# Fitting a two-helix minibinder to a FecR domain protein

The surface this binder covers is mostly helical and lies toward the target's N-terminus. Alanines and leucines offer nonpolar footing among acidic side chains and a few arginines, and a strand from much later in the chain lines one edge. The target is a FecR protein domain-containing protein from Sphingomonadales, and the binder is a 64-residue minibinder.

Target sequence: MTRQEAQRQEEEEAALWVARHLDKAVDVTAFHQWLAGRDGRRELFDALWATCMDVAVTDALRAKDQAAAPPKAAPPRPVYRRVAFAAAAGLAALAAIWAWPELRFAVTPEQTFATSAGEVRSIALSDGTALFLNGNTRVRVKIGSGRREVQLAAGEALFDVRHDPQRPFTVVTDDARVTVLGTRFDLALNDARVDLEVERGLVRFASTSERQSAVLVPARHGAALINGRIGSPVALKDSAATEWRTGWLQAADMTLGDIVPRLQRWTDKDIIAEDPRLLRTRAAGRFRLSEPRILLESLGDLYGFSVEETGSAFILRKR

Starting binder: MSEEEKRLIAREEILLRLYFILFSAAERQKKKDKDDPENISLVKSLQKLTNMTEKEIIEIEKKL

The two are predicted to dock like this:
């Protein structure tokens, strides 16, 4: 167990004790035993408790303010019943004012960027954000006055997002929604998976199919969404998440079926396994994506398949 | 960057860390005792704290 994993486990245990105190379900003897079991636990619990209580108080104050009158700059004056039509018009105007940011975003111009196989492209957005597109990538970008939105329709991109608190930055795919404050992260659509790797900052990684299937992914961690479910963040090993920018892939625990979608970004030829069972072949190592035929032939030599190149495809055949 | 912006960023980083701790604790606890009524209540309390923390993060993002 790494030092980071142990620290997270201690933090999670402390959070459970905070929740138990709030539920009036605390076993006082067990709590004191837990506190005594390791140095630093009281400090950790007290810090979490103070932060949680501060959040709860802030939330309660905001709820009271919202219930009073939005906005508070001009409180509504009570009026007699015979002016109810004027009150109705005032409520409609308030609703329109509140809907205005959504309408303004809806009409914001959309920019489309795309890359071909083997093309890596750097793009500067109007907000100062940098995008780096891998091969066979398509993005649609809307940079509005109140928010920034990118649809990753296909492929893989590295996002180096400029911190802009007035305009949250969200990346949307068919299966995922990624919200950031100003982070550097990689997002890849690899067949049935959405792979996220965070270089700097924090990323909220959520499934579009389930509201409670969301995780925060910290710097130097990655997570994957598979079939609508997001796994726990996993610490990244020594390899850089953006090695594809130089034409390399680090495979620690991958199958051929995991490698092929990544390699497909580097060639116009379809990569076809004649027997789909070949795609379950496990491979590990560091691979040069910029040389697809050599990579496939090397894997074939190691794992027992041949590679036939036609005008339109690489065909993988079991020996 | 103003001193107010620095304070908001620092608070946001603390709240993002808290969000991660609360969310992870809730998900881990769901796996342990998913049919125990006391555990279900505990998970709901963690999720409630997580949601309040997320809301505060969003409000800070609007100011930043």

Nothing here rests on binding measurements; every structure and outcome is a prediction.

In the starting model, the binder's first helix makes salt bridges from R11 to target D54 and from R28 to target E12. Its second helix lays L42, L46 and L49 across the patch around target A19 and L22, then meets target D59 and R62 with complementary charges. Each step applies one or two script-chosen swaps, named by binder position, to the baseline, meaning the best design so far.

## 1. R28T

Summary for R28T: a predicted improvement. The binder's arginine forms a salt bridge with target E12, while threonine hydrogen-bonds to the same glutamate, and the binder settles into a different position. A short polar side chain may let the helix sit more comfortably while still satisfying the carboxylate. R28T enters the baseline.

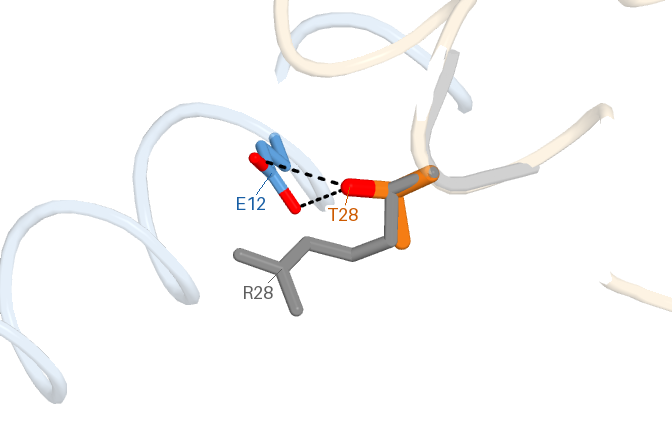
R28T beside target E12, with the old binder laid onto the new pose, the old side chain gray, the new one orange and the target residue blue. In every panel, a dashed line is a polar contact in that particular model; some don't hold up in repeat predictions, and the text doesn't count them.

## 2. R11M and E56I

In the R11M and E56I variant, predicted recognition of the target is far poorer. Binder M11 gives up the salt bridge to target D54 and finds no lasting partner. Binder I56 rests against target V55 and T58 but cannot pair with R62 as the glutamate does. The binder also moves, its L16 reaching target L216 and its F20 leaving target L202. Lost charge pairing is the likely cost, though the swaps cannot be weighed separately. The baseline stays.

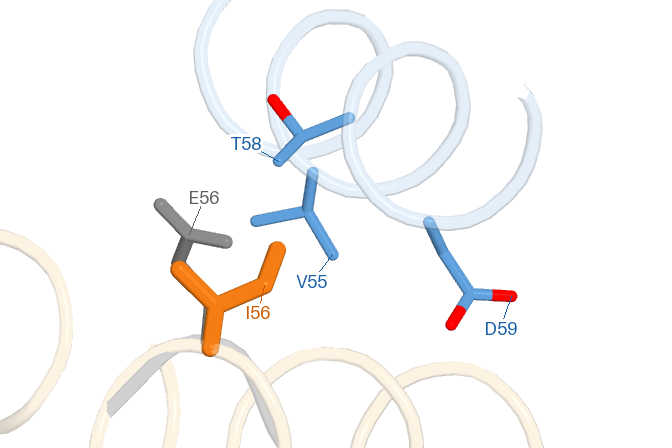
E56I with target V55, T58 and D59, the old binder overlaid on the new pose.

## 3. K6Y and T28N

With K6Y and T28N, the modelled interaction is greatly weakened. In the baseline, binder K6 has no regular partner and T28 hydrogen-bonds to target E12. The variant cannot be placed reliably, so there are no new contacts to interpret, and this step alone cannot tell us which swap is responsible. Neither is kept.

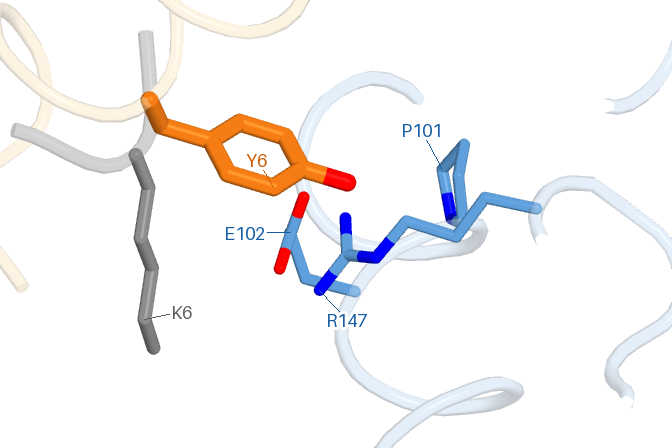
K6Y laid onto the earlier pose, with target P101, E102 and R147.

## 4. E13V and A25Q

E13V with A25Q amounts to a large predicted setback. Beforehand, binder E13 lies against target P168 and binder A25 against target E12; afterward, the model finds no convincing arrangement. Glutamine may crowd the space alanine occupies, and valine is a poorer helix former than glutamate, but both explanations are inferences. Both swaps are dropped.

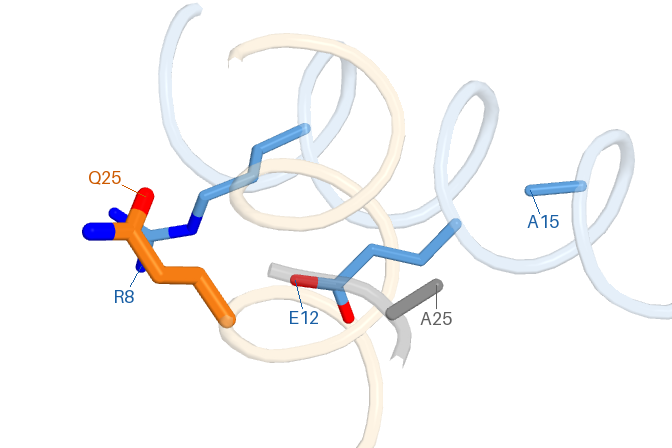
A25Q laid onto the earlier pose, with target R8, E12 and A15.

## 5. F23Y and E56K

In the F23Y and E56K variant, recognition is predicted to be poorer. Neither ring at binder position 23 engages the target consistently. Binder K56 lies along target V55 and T58 but loses the salt bridge to R62, which pairs with binder E59 instead. Charge reversal near an arginine is a plausible cause, in line with step 2, although again a second swap is present. The baseline is unchanged.

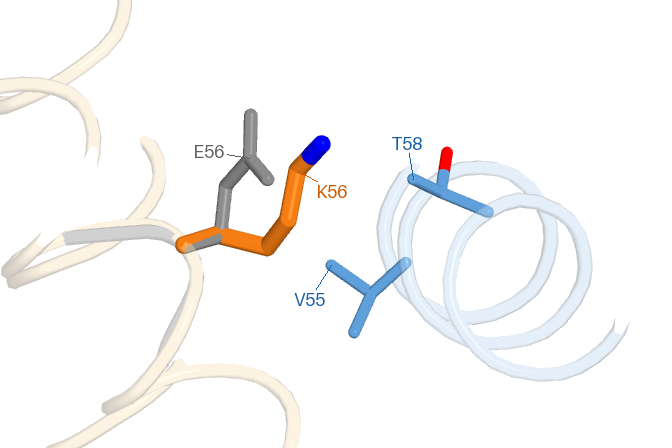
E56K with target V55 and T58, the old binder overlaid on the new pose.

## 6. S24R and E61I

With S24R and E61I, the computed interaction is much weaker. Binder S24 sits against target E12 and hydrogen-bonds to it, whereas binder E61 only grazes target R204 and R211. The variant has no trustworthy placement. Arginine near a glutamate looks attractive by charge, but it may be too long for a spot that serine fills, and E61I could also contribute. Neither swap carries forward.

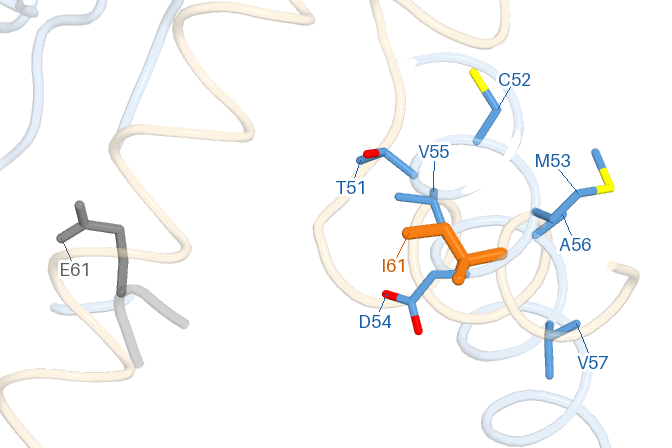
E61I laid onto the earlier pose, with target residues T51 through V57.

## 7. L49Y

Summary for L49Y: a large predicted setback. Binder L49 nestles against target L22 and C52, and with tyrosine the binder no longer docks in a well-defined way. Since the swap comes alone, the loss belongs to this position. A longer, rigid ring with a polar tip probably fits badly in this nonpolar space. Leucine stays.

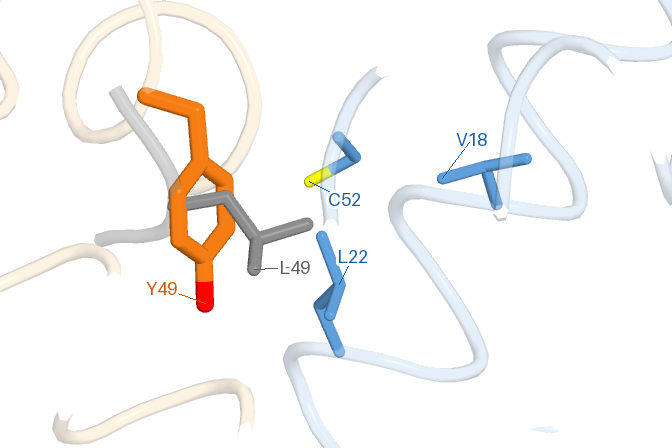
L49Y with target V18, L22 and C52.

## 8. R7Q and A25L

In the R7Q and A25L variant, modelled recognition is far poorer. Binder R7 has no persistent contact to lose, A25 lies against target E12, and the variant's position is uncertain. Polar glutamine and nonpolar leucine at position 25 have now both accompanied large losses, which suggests a limit on size, although neither is tested alone. The baseline holds.

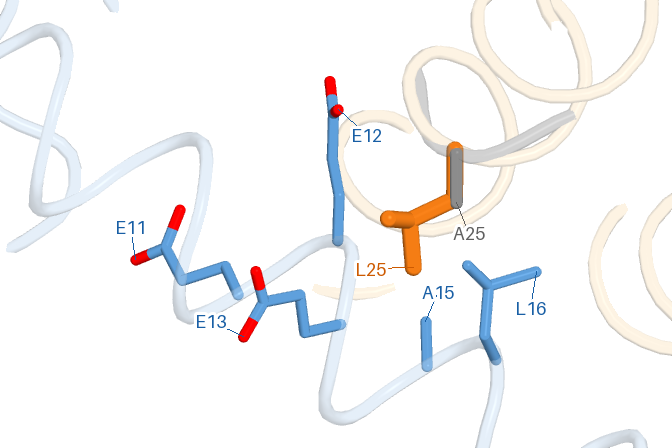
A25L laid onto the earlier pose, with target E11, E12, E13, A15 and L16.

## 9. L16E

In the L16E variant, the predicted interaction is sharply weakened. The binder's leucine leans on target R204 in the baseline. Glutamate might seem a natural partner for that arginine, but it ends up against target L202 as the binder moves, and binder I21 loses touch with target L48. A carboxylate beside a leucine probably sheds water with little compensation. The swap is discarded.

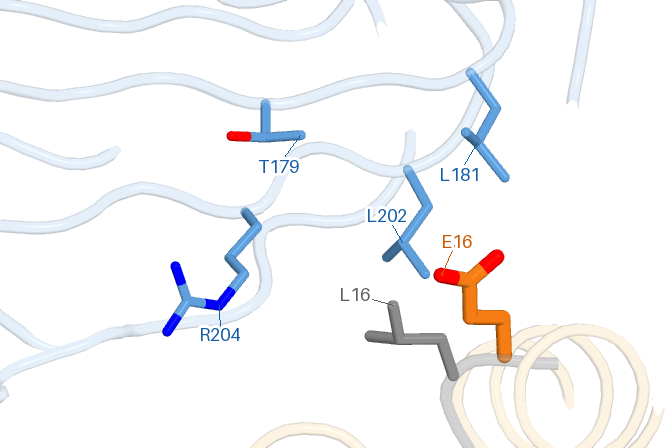
Binder L16E with target T179, L181, L202 and R204.

## 10. K6Y

K6Y on its own is a large computed setback. Binder K6 holds no stable contact with the target, yet the tyrosine variant cannot be docked with any certainty. The contacts do not explain this. It does show that K6Y could account for the loss in step 3, leaving the effect of T28N unknown. Lysine is retained.

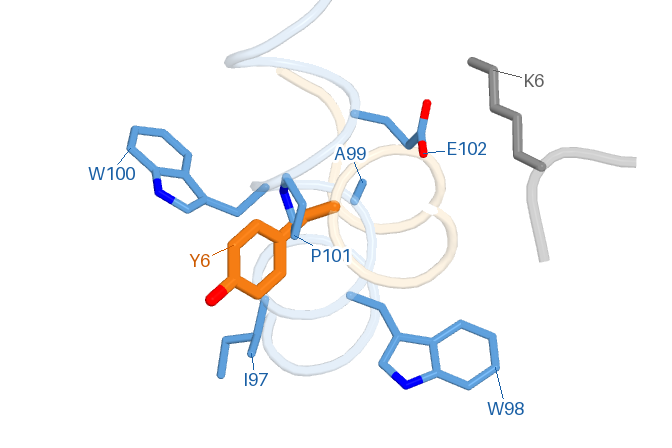
K6Y laid onto the earlier pose, with target residues I97 through E102.

## 11. L46I

With L46I, predicted recognition is much poorer. Binder L46 covers target A15 and A19, while isoleucine reaches only A19. The binder repositions, bringing its L16 against target L202. The two isomers are similarly nonpolar, so shape is the likely issue: branching closer to the backbone seems to suit this shallow alanine surface less well. The baseline keeps leucine.

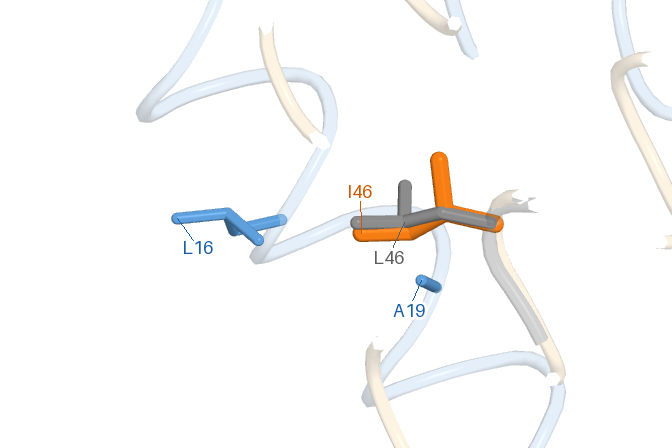
L46I with target L16 and A19, the old binder overlaid on the new pose.

## 12. K55R and E59W

In the K55R and E59W variant, the modelled interaction is strengthened. Binder K55 only brushes target D59, and binder E59 hardly reaches target R62. After the swaps, R55 forms a salt bridge with that aspartate and W59 lies against that arginine. A guanidinium group pairs well with a carboxylate, and an indole offers arginine a broad, electron-rich face. Either or both could supply the gain, and both join T28 in the baseline.

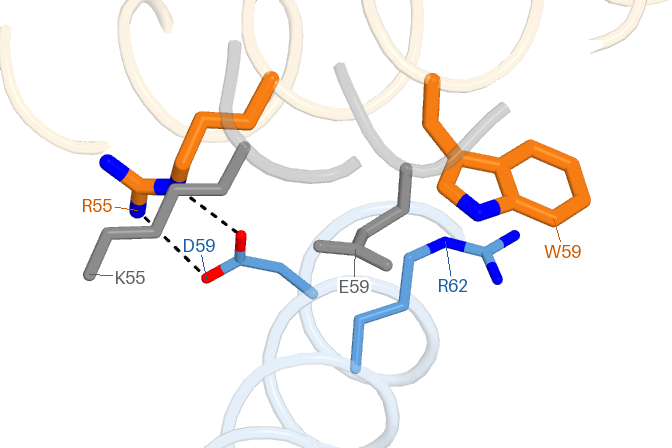
K55R and E59W with target D59 and R62.

## 13. I9W

Summary for I9W: a roughly neutral change in the prediction. Binder I9 has no settled partner, whereas tryptophan reaches target R177, and binder F23 picks up target L216. Added contact does not necessarily make a better design, and these contacts may be too peripheral to matter. The baseline keeps isoleucine.

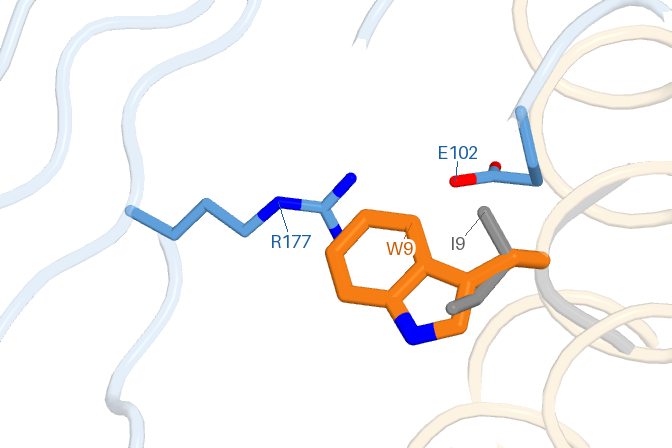
I9W with target E102 and R177, the old binder overlaid on the new pose.

## 14. I9V and R11Y

With I9V and R11Y, computed recognition is poorer. Binder position 9 remains without a regular partner, and Y11 replaces the salt bridge to target D54 with a hydrogen bond. New contacts from binder L16 to target R204 and from binder R17 to target L181 do not make up the difference. Together with step 2, this suggests that D54 prefers a positive partner, though neither step isolates position 11. Both swaps are set aside.

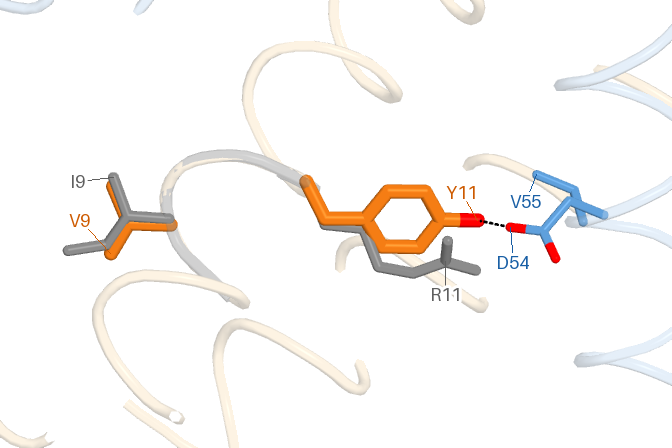
R11Y and I9V with target D54 and V55, the old binder overlaid on the new pose.

## 15. E54D and R55P

In the E54D and R55P variant, the interaction is predicted to be severely weakened. Binder E54 has no consistent target contact, while R55 pairs with target D59. No dependable complex emerges for the variant. Proline removes that positive charge and interrupts helical hydrogen bonding, making it the likelier culprit, though aspartate also favors helices less than glutamate does. The baseline stands.

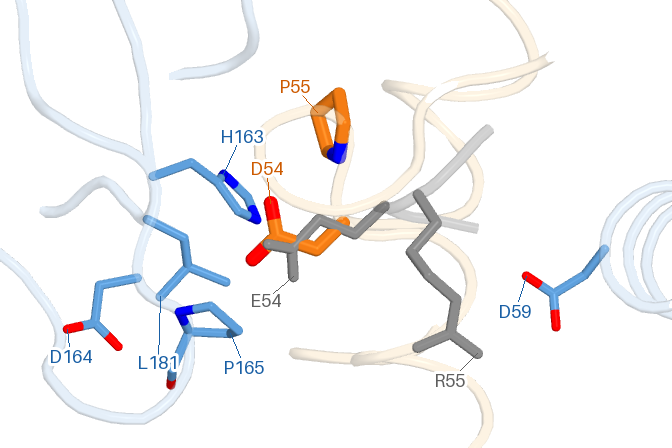
E54D and R55P laid onto the earlier pose, with target D59, H163, D164, P165 and L181.

## 16. L18A and S45T

L18A with S45T is a predicted improvement. Binder L18 touches target T51 and C52, and alanine keeps only T51. Binder T45 preserves serine's hydrogen bond to target D23 and adds contact with target A19 and L22, as suits its extra methyl group. The binder adjusts its seating, and its I21 leaves target L48. Trimming one side chain while enlarging another may improve the overall fit, but the credit cannot be divided. Both swaps are kept.

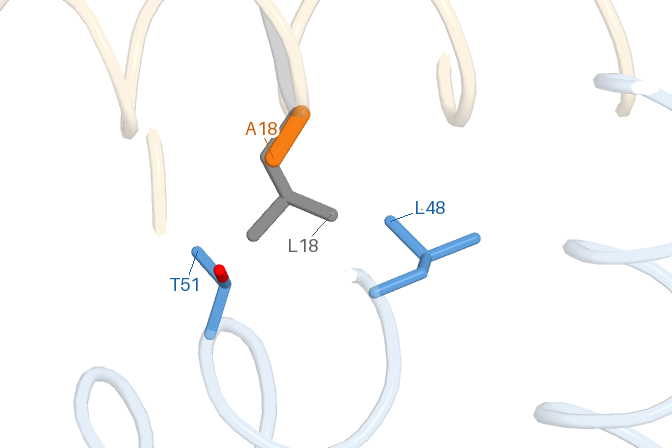
L18A with target L48 and T51, the old binder overlaid on the new pose.

## The final design and what the target wants

The best design comes from step 16 and carries L18A, R28T, S45T, K55R and E59W. It is predicted to be far better than the start, and its interface is modelled with confidence.

Final binder: MSEEEKRLIAREEILLRAYFILFSAAETQKKKDKDDPENISLVKTLQKLTNMTEREIIWIEKKL

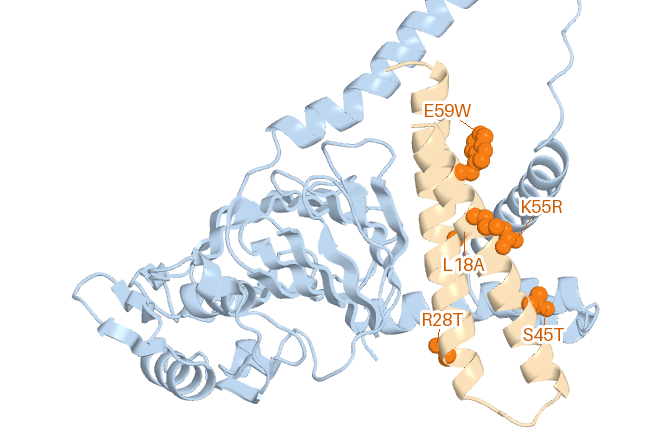
The whole final complex, with the target pale blue, the binder pale orange and side chains that differ from the start as orange spheres.

The predictions favor a closely fitted nonpolar center, with binder L42, L46 and L49 covering target A15, A19, L22 and C52. Leucine is strongly preferred to isoleucine at 46 and to tyrosine at 49, while 42 is untested. Beside them, binder S41 and T45 offer hydroxyls to target D23, and T45 is favored in combination with a small alanine at 18. Around target E12, the favored binder side chains are compact: S24 and T28 for hydrogen bonding, and A25 for a close approach.

The charged stretch of the target appears to want complementary partners: binder R11 for target D54, R55 for target D59, and E56 and the aromatic W59 for target R62. That evidence comes from paired swaps, and binder R11 also sits near the like charge of target R62.

The predictions argue against glutamate at binder position 16 and, for unclear reasons, tyrosine at 6. More tentatively, they disfavor bulk at 24 or 25, proline at 55, and giving up the charges at 11 and 56.